The binder, an antibody Fv, covered a surface made of helices, a short stretch of strand and an adjoining loop, where aromatic side chains lay among charged and small polar ones. This surface belonged to a DNA polymerase beta domain protein region from Thermoprotei.

Target sequence: MARLIREWRMWSRRVAEAAEKVLGECKVYVFGSVAEGRATGGSDVDILIVSKNTPSRARDRWELIARIEEEAGLPLFHPYQIHLVNNEEAKWYYKHIRKKIQINTSHQPQKA

Starting Fv: VH: QVQLQESGPGLVKPSQTLSLTCSFSGFSLSTGGREVGWIRQPSGKGLEWLAHIKSIDEKIYNPSLKSRLTISKDTSKNQVSLKITSVTAADTAVYFCAHRDNQRGSFDYWGQGTLVTVSS VL: DIQMTQSTSSLSASVGDRVTITCRASQSIIVLLNWYQQKPGKAVKLLIYYDDRLQSGVPSRFSGSGSGTDYTLTISSLQQEDFATYFCQQSLGPPYTFGQGTKLEIK

In silico complex, binder last:
Amino acid sequence: MARLIREWRMWSRRVAEAAEKVLGECKVYVFGSVAEGRATGGSDVDILIVSKNTPSRARDRWELIARIEEEAGLPLFHPYQIHLVNNEEAKWYYKHIRKKIQINTSHQPQKA
Amino acid sequence: QVQLQESGPGLVKPSQTLSLTCSFSGFSLSTGGREVGWIRQPSGKGLEWLAHIKSIDEKIYNPSLKSRLTISKDTSKNQVSLKITSVTAADTAVYFCAHRDNQRGSFDYWGQGTLVTVSS
Amino acid sequence: DIQMTQSTSSLSASVGDRVTITCRASQSIIVLLNWYQQKPGKAVKLLIYYDDRLQSGVPSRFSGSGSGTDYTLTISSLQQEDFATYFCQQSLGPPYTFGQGTKLEIK
Repeated sequence: MARLIREWRMWSRRVAEAAEKVLGECKVYVFGSVAEGRATGGSDVDILIVSKNTPSRARDRWELIARIEEEAGLPLFHPYQIHLVNNEEAKWYYKHIRKKIQINTSHQPQKA
Repeated sequence: QVQLQESGPGLVKPSQTLSLTCSFSGFSLSTGGREVGWIRQPSGKGLEWLAHIKSIDEKIYNPSLKSRLTISKDTSKNQVSLKITSVTAADTAVYFCAHRDNQRGSFDYWGQGTLVTVSS
Repeated sequence: DIQMTQSTSSLSASVGDRVTITCRASQSIIVLLNWYQQKPGKAVKLLIYYDDRLQSGVPSRFSGSGSGTDYTLTISSLQQEDFATYFCQQSLGPPYTFGQGTKLEIK
């Protein structure tokens, strides 16, 4: 738990790369206590994933989240709280998040 | 097994401070992702979320009541406390404490509740 | 604040019936919806989280569905122990509001 939180930059990048592989083009942010510089060993790491390919049904969303966790190599028990949303839903998060850090993906599938 | 139990004064006079204690077992607030919250239910009415506290001592309050609420924890005693100042008859309710799973955003284990009556 | 509306305050059904309870949010809640069961004299019980995920120990006759603003709880074959009040709750943001409840009475 504590090591996973200390290494949040590496793990959030792995999550972002996994999200791009599973969903295609997406935007990924870290927010909450980690982004605000007040995280402790008991903190969650909040990750927002924004994709036009986010399905409307809850079952489909959390199945995609599970695939992203597996692809990123996260253990079964981990402190990462992943929020998967579409562009319209993301507006709520953008309005209510105090600080967010965008995590760049290393590759974009459509890029020439 | 996760268990929670509320204790409170039963009867409180208007304008006084209502103090509630939640004692729990089967989990610790020293572990991330675990939270304890308070929900109340006036007689014959619905449920109202009041506040919850995270293992990192982050406190989230119902905005409509925030000026009157104080939530705190004692991790070594497995207790969470709630104070409500300046009570009125509108604060008469059954008060529940409940474990909240942060990842799920749900109150998955509840106490049986304690009735608090505000009466002159 | 996000308002949660359960348009039916009570309904009656017989053992074995399929029962559907509805819940509407005043804005999209991104499938962040919980269902709870309350019986007199007993602790409140979580049935469903994330709209359609069944909590451990909850019978499979309970199911949830929905998206955006409209959500339903279904009991596929009503049992006598299902007599209770059912509440929805949004978990998108504070205040984490509940619906007013739907009381299920077994005829």

All structures and changes in binding were computed, and none was measured. Binder residues carry the prefix HC (heavy chain) or LC (light chain), and numbering is sequential along each chain rather than by an antibody scheme. Each trial was made from, and compared with, the best design so far.

The first trial changed HC glutamine 103, in CDR-H3, to arginine. The glutamine had only grazed target His78, Tyr80 and Gln81. The modelled interaction got stronger, and the substitution was kept. The arginine hydrogen-bonded to the backbone of target His78, probably helped by its longer reach, while LC Ile30 gained contact with target Tyr93.

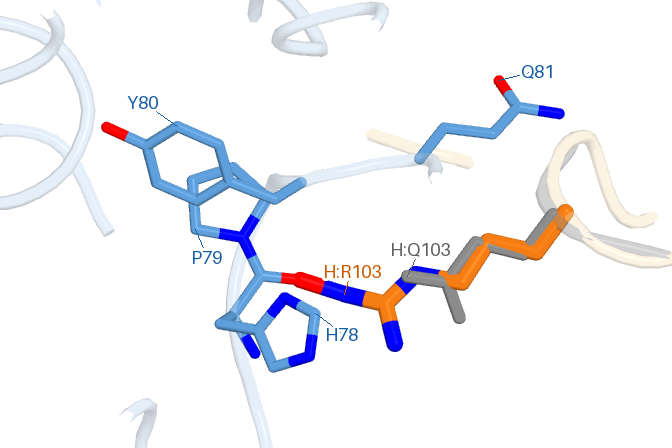
HC glutamine 103 (gray) to arginine (orange), with target His78, Pro79, Tyr80 and Gln81 in blue. Here and below, any dashes link polar atoms that lie close in one sampled model; the text counts only contacts that most of the models share.

In CDR-H2, HC isoleucine 56, which lay against target Gly42 and Ser43, was changed to aspartate. The calculation favored this variant, and it was carried forward. The aspartate retained both contacts and added a hydrogen bond to target Ser43, suggesting that this small polar loop suited a partner able to engage the serine.

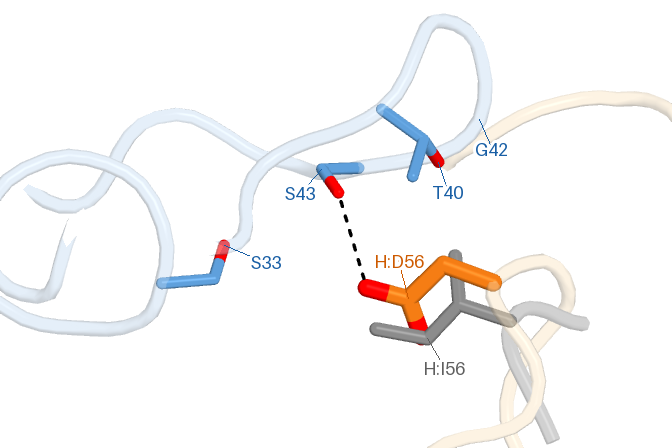
HC isoleucine 56 to aspartate, beside target Thr40, Gly42 and Ser43.

LC proline 95, a CDR-L3 residue without consistent target contact, was changed to serine. The ranking was essentially unchanged, and proline stayed. The serine did not engage the target either, which probably explained the indifference.

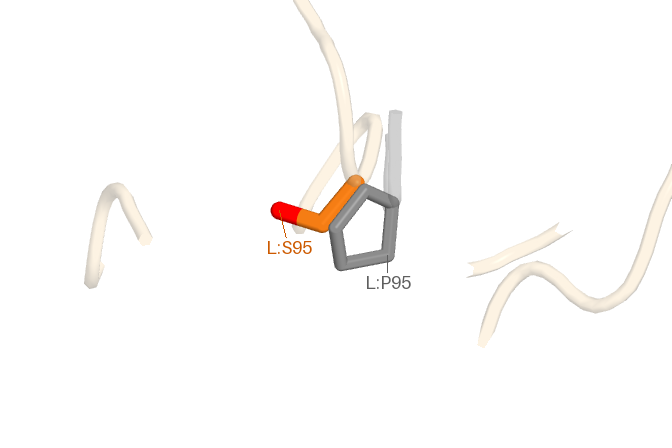
LC proline 95 to serine, with no target residue near enough to be drawn.

HC arginine 103 was next changed to asparagine. In the model of the best design so far, the arginine formed a salt bridge with target Glu69. The substitution was predicted to impair binding and was dropped. Asparagine only brushed target Tyr80 and Gln81, so a short polar side chain appeared to span this part of the interface poorly.

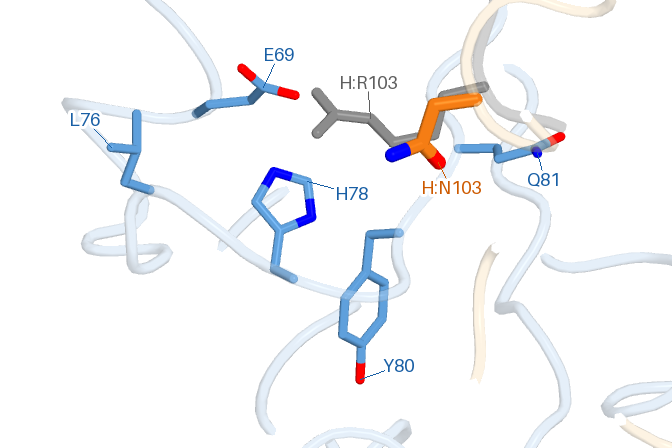
HC arginine 103 to asparagine, near target Glu69, His78, Tyr80 and Gln81.

In CDR-L1, LC valine 31 was changed to aspartate. The valine had rested on Ala58 and Arg61 of a target helix. The variant ranked far lower, and valine was retained. No reliable binding arrangement emerged, so new contacts could not be assigned. Burying a carboxylate at a close nonpolar contact may have cost more than the nearby target arginine could repay.

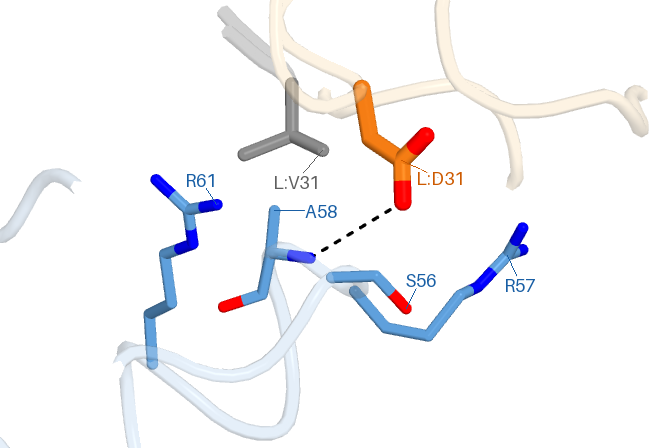
LC valine 31 to aspartate, with target Arg57, Ala58 and Arg61.

LC leucine 92, which packed from CDR-L3 against target Trp92 and Tyr93, was changed to phenylalanine. This was strongly disfavored by the calculation and was discarded. The Fv could not be placed on the target with confidence. Although aromatic rings often pair well, a rigid ring may not have fitted the space occupied by the branched leucine.

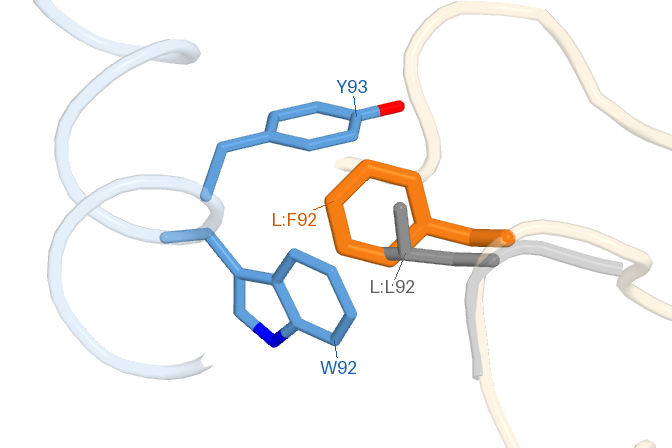
LC leucine 92 to phenylalanine, beside target Trp92 and Tyr93.

The next trial changed LC arginine 53, a CDR-L2 residue lying against target Trp62, to isoleucine. Predicted binding improved, making this the best design so far. The isoleucine packed against both Arg59 and Trp62 of the target. HC Arg104 and LC Tyr49 also gained contact with target Trp62, and LC Tyr50 with target Arg61. Replacing a positive charge with a hydrocarbon plausibly let the Fv settle more closely on this arginine-rich helix.

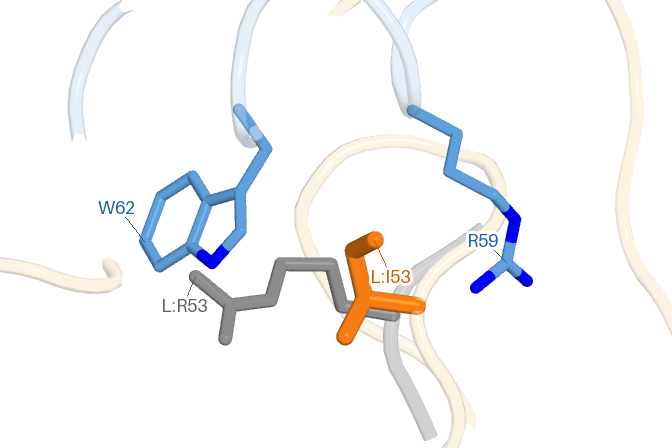
LC arginine 53 to isoleucine, with target Arg59 and Trp62.

The neighbouring LC aspartate 52 was changed to arginine. It had contacted target Ala58 and Arg59, making hydrogen bonds with the latter that involved the backbone of each residue. The modelled interaction became much weaker, so aspartate was kept. The new arginine sat close to target Arg57, and repulsion together with the lost hydrogen bonds was the likely cause. Elsewhere, HC Arg104 left target Trp62 and LC Ile30 left target Tyr93, although HC Gly33 and HC Ser55 gained contacts with target Asp44 and Gly42, respectively.

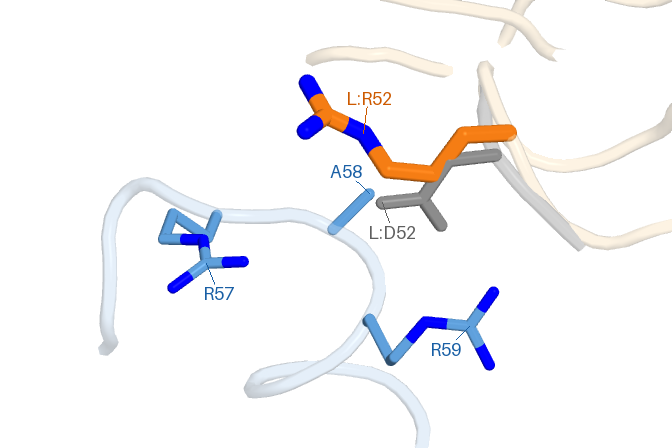
LC aspartate 52 to arginine, near target Arg57, Ala58 and Arg59.

HC arginine 104, which leaned from CDR-H3 onto target Trp62, was changed to leucine. The calculation showed no clear preference, and arginine remained. Leucine packed against the same tryptophan, implying that this contact did not need a charge.

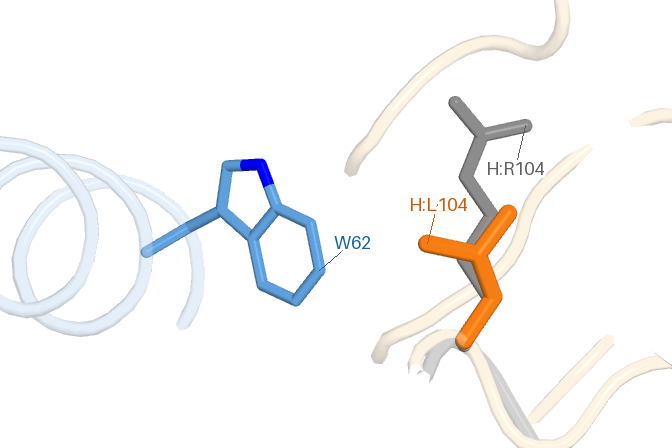
HC arginine 104 to leucine, beside target Trp62.

Two substitutions were then combined, HC aspartate 56 to histidine and LC isoleucine 30 to tyrosine. The aspartate had touched target Gly42 and hydrogen-bonded to Ser43, while the isoleucine, in CDR-L1, had lain against target Glu89 and Tyr93. The pair ranked far lower and was not adopted. The modelled complex was too uncertain for its contacts to be read. A lost hydrogen bond or crowding by the tyrosine could have contributed, but the effects could not be separated.

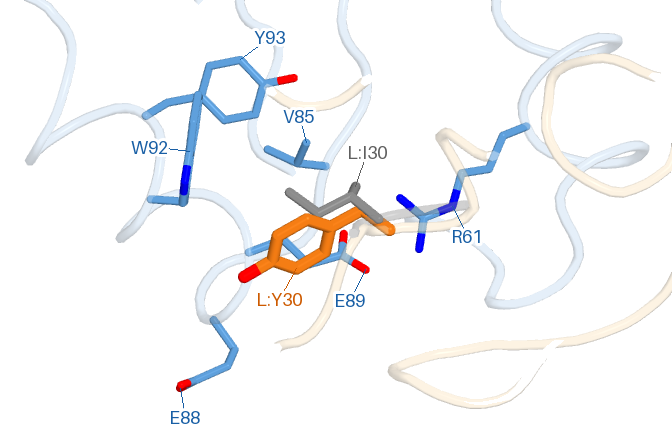
LC isoleucine 30 to tyrosine, overlaid on the earlier design's pose, with target Val85, Glu89, Trp92 and Tyr93.

LC aspartate 51, in contact with target Ala58 from CDR-L2, was changed to threonine. The variant ranked higher and became the best design so far. Threonine kept the same contact, and HC Arg103 gained packing against target Trp62. A small neutral side chain probably suited the alanine's methyl group better than a carboxylate did.

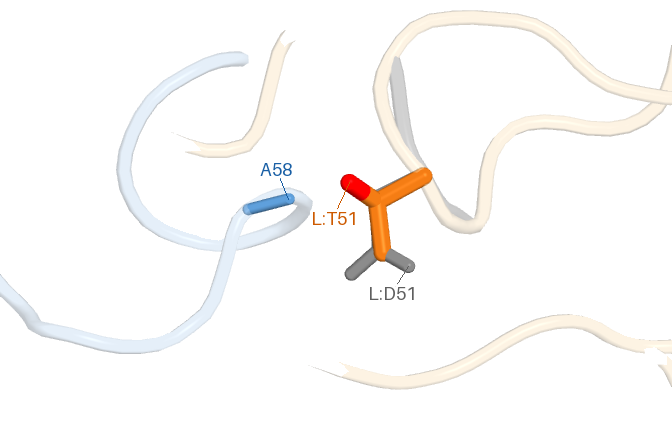
LC aspartate 51 to threonine, next to target Ala58.

Another paired trial changed LC leucine 32 to tyrosine and LC isoleucine 53 to leucine. The CDR-L1 leucine had scarcely reached target Tyr93, whereas the isoleucine had packed against target Arg59 and Trp62. Together the substitutions were predicted to improve binding, and both were kept. LC Tyr32 hydrogen-bonded to target His83 and Tyr93, and LC Leu53 preserved the contacts of its predecessor. LC Asp52 gained a salt bridge with target Arg59, while LC Ile30 lost contact with target Tyr93. The new hydrogen bonds offered a plausible explanation, but neither substitution was tested alone.

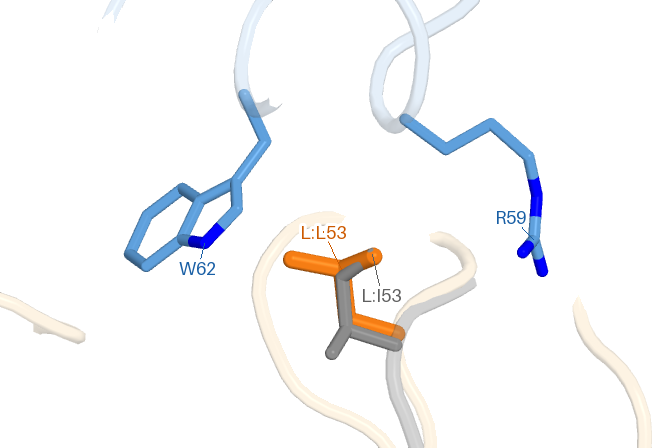
LC isoleucine 53 to leucine, with target Arg59 and Trp62.

Within CDR-L2, LC threonine 51 was changed to tyrosine and LC leucine 53 to methionine. The former had touched target Ala58, and the latter target Arg59 and Trp62. The calculation strongly disfavored the combination, which was set aside. Both new residues retained those contacts, and the tyrosine added a hydrogen bond to the backbone of target Ser56. However, LC Tyr32 lost its bond to target His83, and LC Tyr50 and LC Asp52 lost packing against target Arg61 and Arg59, respectively. Either the bulkier ring or the longer methionine might have displaced these neighbours.

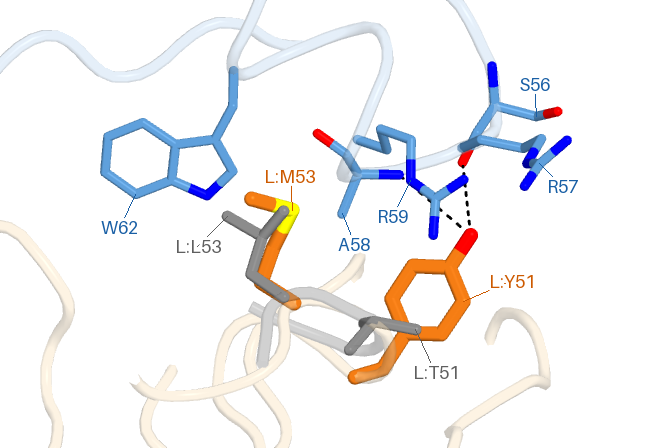
LC threonine 51 to tyrosine and LC leucine 53 to methionine, near target Ser56, Ala58, Arg59 and Trp62.

LC leucine 92, by now resting only on target Trp92, was changed to tryptophan. Predicted binding was greatly impaired, and leucine stayed. The new ring made only glancing contact with target Tyr93. LC Ser28 and LC Ile30 picked up contacts with target Trp92 and Tyr93, respectively, but HC Gly33 lost its hydrogen bond to target Asp44 and HC Asp56 its packing against target Ser43. As with phenylalanine, an aromatic side chain seemed to fit poorly, here perhaps shifting the whole Fv.

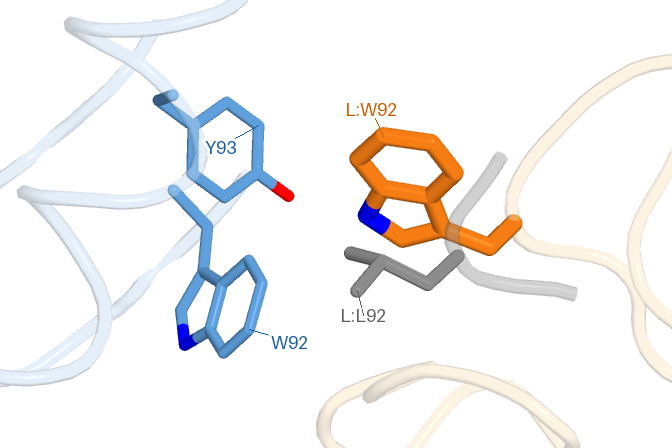
LC leucine 92 to tryptophan, beside target Trp92 and Tyr93.

In CDR-H1, HC glycine 33 was changed to glutamate. The glycine backbone had hydrogen-bonded to target Asp44. The variant ranked about level with the best design so far and was not taken forward. Glutamate lacked that bond and merely skimmed target Met1, His78, Pro79 and Gln81, apparently finding room but no firm partner.

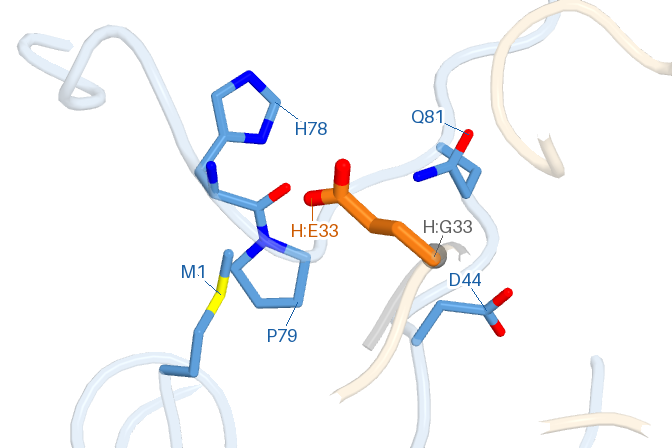
HC glycine 33 to glutamate, among target Met1, Asp44, His78, Pro79 and Gln81.

HC glycine 33, with its backbone bond to target Asp44, was also changed to asparagine. The modelled interaction was about as strong as before, and glycine was retained. Asparagine lay loosely near target Asp44, His78, Pro79 and Gln81. Both variants suggested that the backbone bond contributed little or was offset by these light contacts.

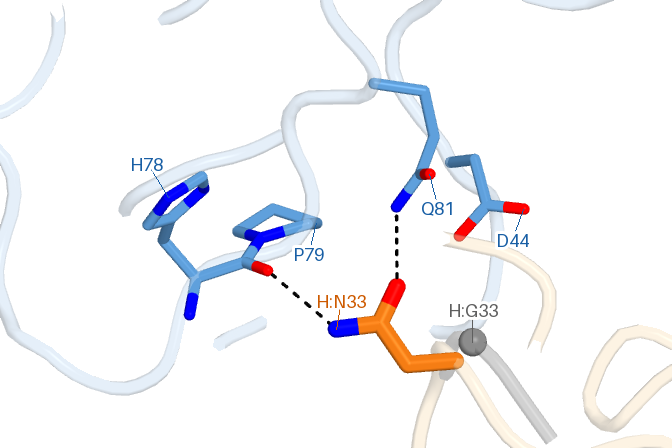
HC glycine 33 to asparagine, with target Asp44, His78, Pro79 and Gln81.

LC tyrosine 49, a framework residue lying against target Trp62, was changed to leucine. The modelled interaction got weaker, so tyrosine was kept. Leucine made no lasting target contact, and the salt bridge from LC Asp52 to target Arg59 disappeared. New packing of HC Asn102 on target Asp44 and HC Arg103 on target His78 did not compensate. The longer aromatic side chain was probably needed to reach the tryptophan from the framework.

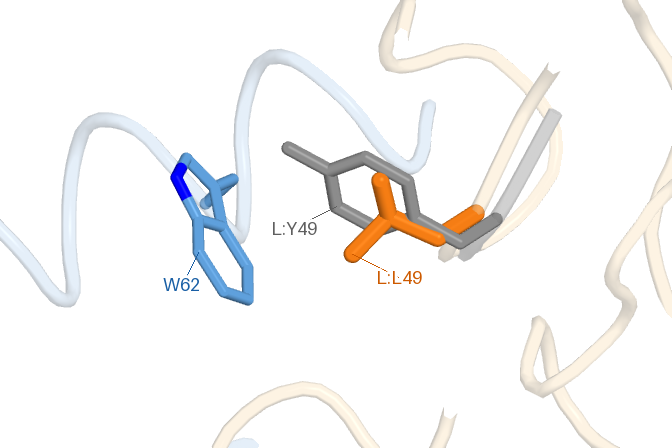
LC tyrosine 49 to leucine, near target Trp62.

HC arginine 103 was changed to leucine. At this stage the arginine packed against target Trp62, formed a salt bridge with target Glu69 and bonded through its backbone to target Gln81. Predicted binding hardly changed, and arginine remained. Leucine only lightly touched target Trp62, Tyr80 and Gln81, and HC Gly33 lost its bond to target Asp44. The contacts did not explain this tolerance, which argued against the salt bridge being essential.

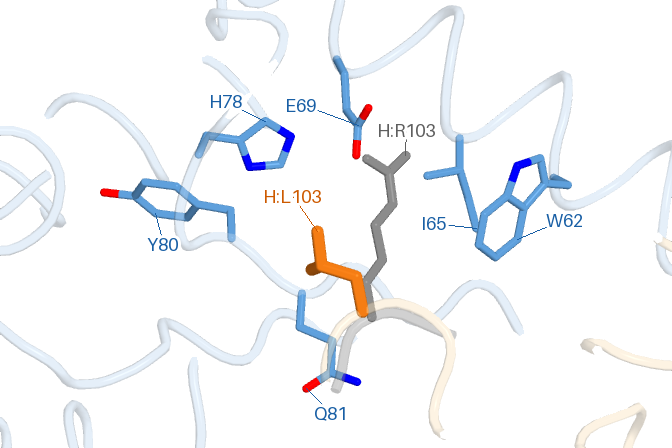
HC arginine 103 to leucine, with target Trp62, Glu69, Tyr80 and Gln81.

The best design overall came from the trial that introduced LC Tyr32 and LC Leu53, and it also carried HC Asp56, HC Arg103 and LC Thr51. In the calculation it ranked far higher than the starting Fv.

Final Fv: VH: QVQLQESGPGLVKPSQTLSLTCSFSGFSLSTGGREVGWIRQPSGKGLEWLAHIKSDDEKIYNPSLKSRLTISKDTSKNQVSLKITSVTAADTAVYFCAHRDNRRGSFDYWGQGTLVTVSS VL: DIQMTQSTSSLSASVGDRVTITCRASQSIIVYLNWYQQKPGKAVKLLIYYTDLLQSGVPSRFSGSGSGTDYTLTISSLQQEDFATYFCQQSLGPPYTFGQGTKLEIK

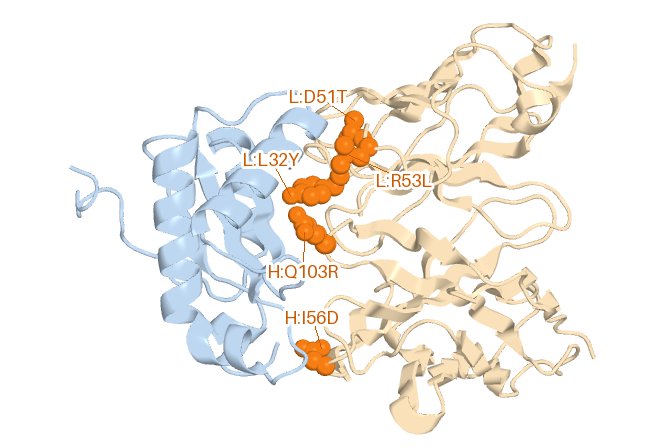
The final complex, with the target in pale blue, the Fv in pale orange and the side chains that differ from the start as orange spheres.

Taken together, the predictions favored close, largely uncharged packing on the target helix bearing Ala58, Arg59, Arg61 and Trp62. This meant small neutral residues at LC 31 and LC 51, a branched aliphatic residue at LC 53 and tyrosine at LC 49, alongside the unvaried LC Tyr50. Aspartate at LC 52 complemented target Arg59. At target His83, Trp92 and Tyr93, the favored arrangement was leucine at LC 92 with a hydrogen-bonding tyrosine at LC 32, although the tyrosine was assessed only in a pair.

On the target loop, aspartate was favored at HC 56 beside target Ser43, while the unvaried HC Glu58 and HC Asn102 bonded to target Arg38 and Asp44. At HC 103, arginine ranked above glutamine and asparagine but level with leucine, and HC 33, HC 104 and LC 95 tolerated the substitutions tried. The predictions argued against positive charge at LC 52 or LC 53, aspartate at LC 31 or LC 51, aromatic rings at LC 92 and a shorter side chain at LC 49. They also disfavored the paired introduction of larger or longer side chains at LC 51 and LC 53, or at HC 56 and LC 30.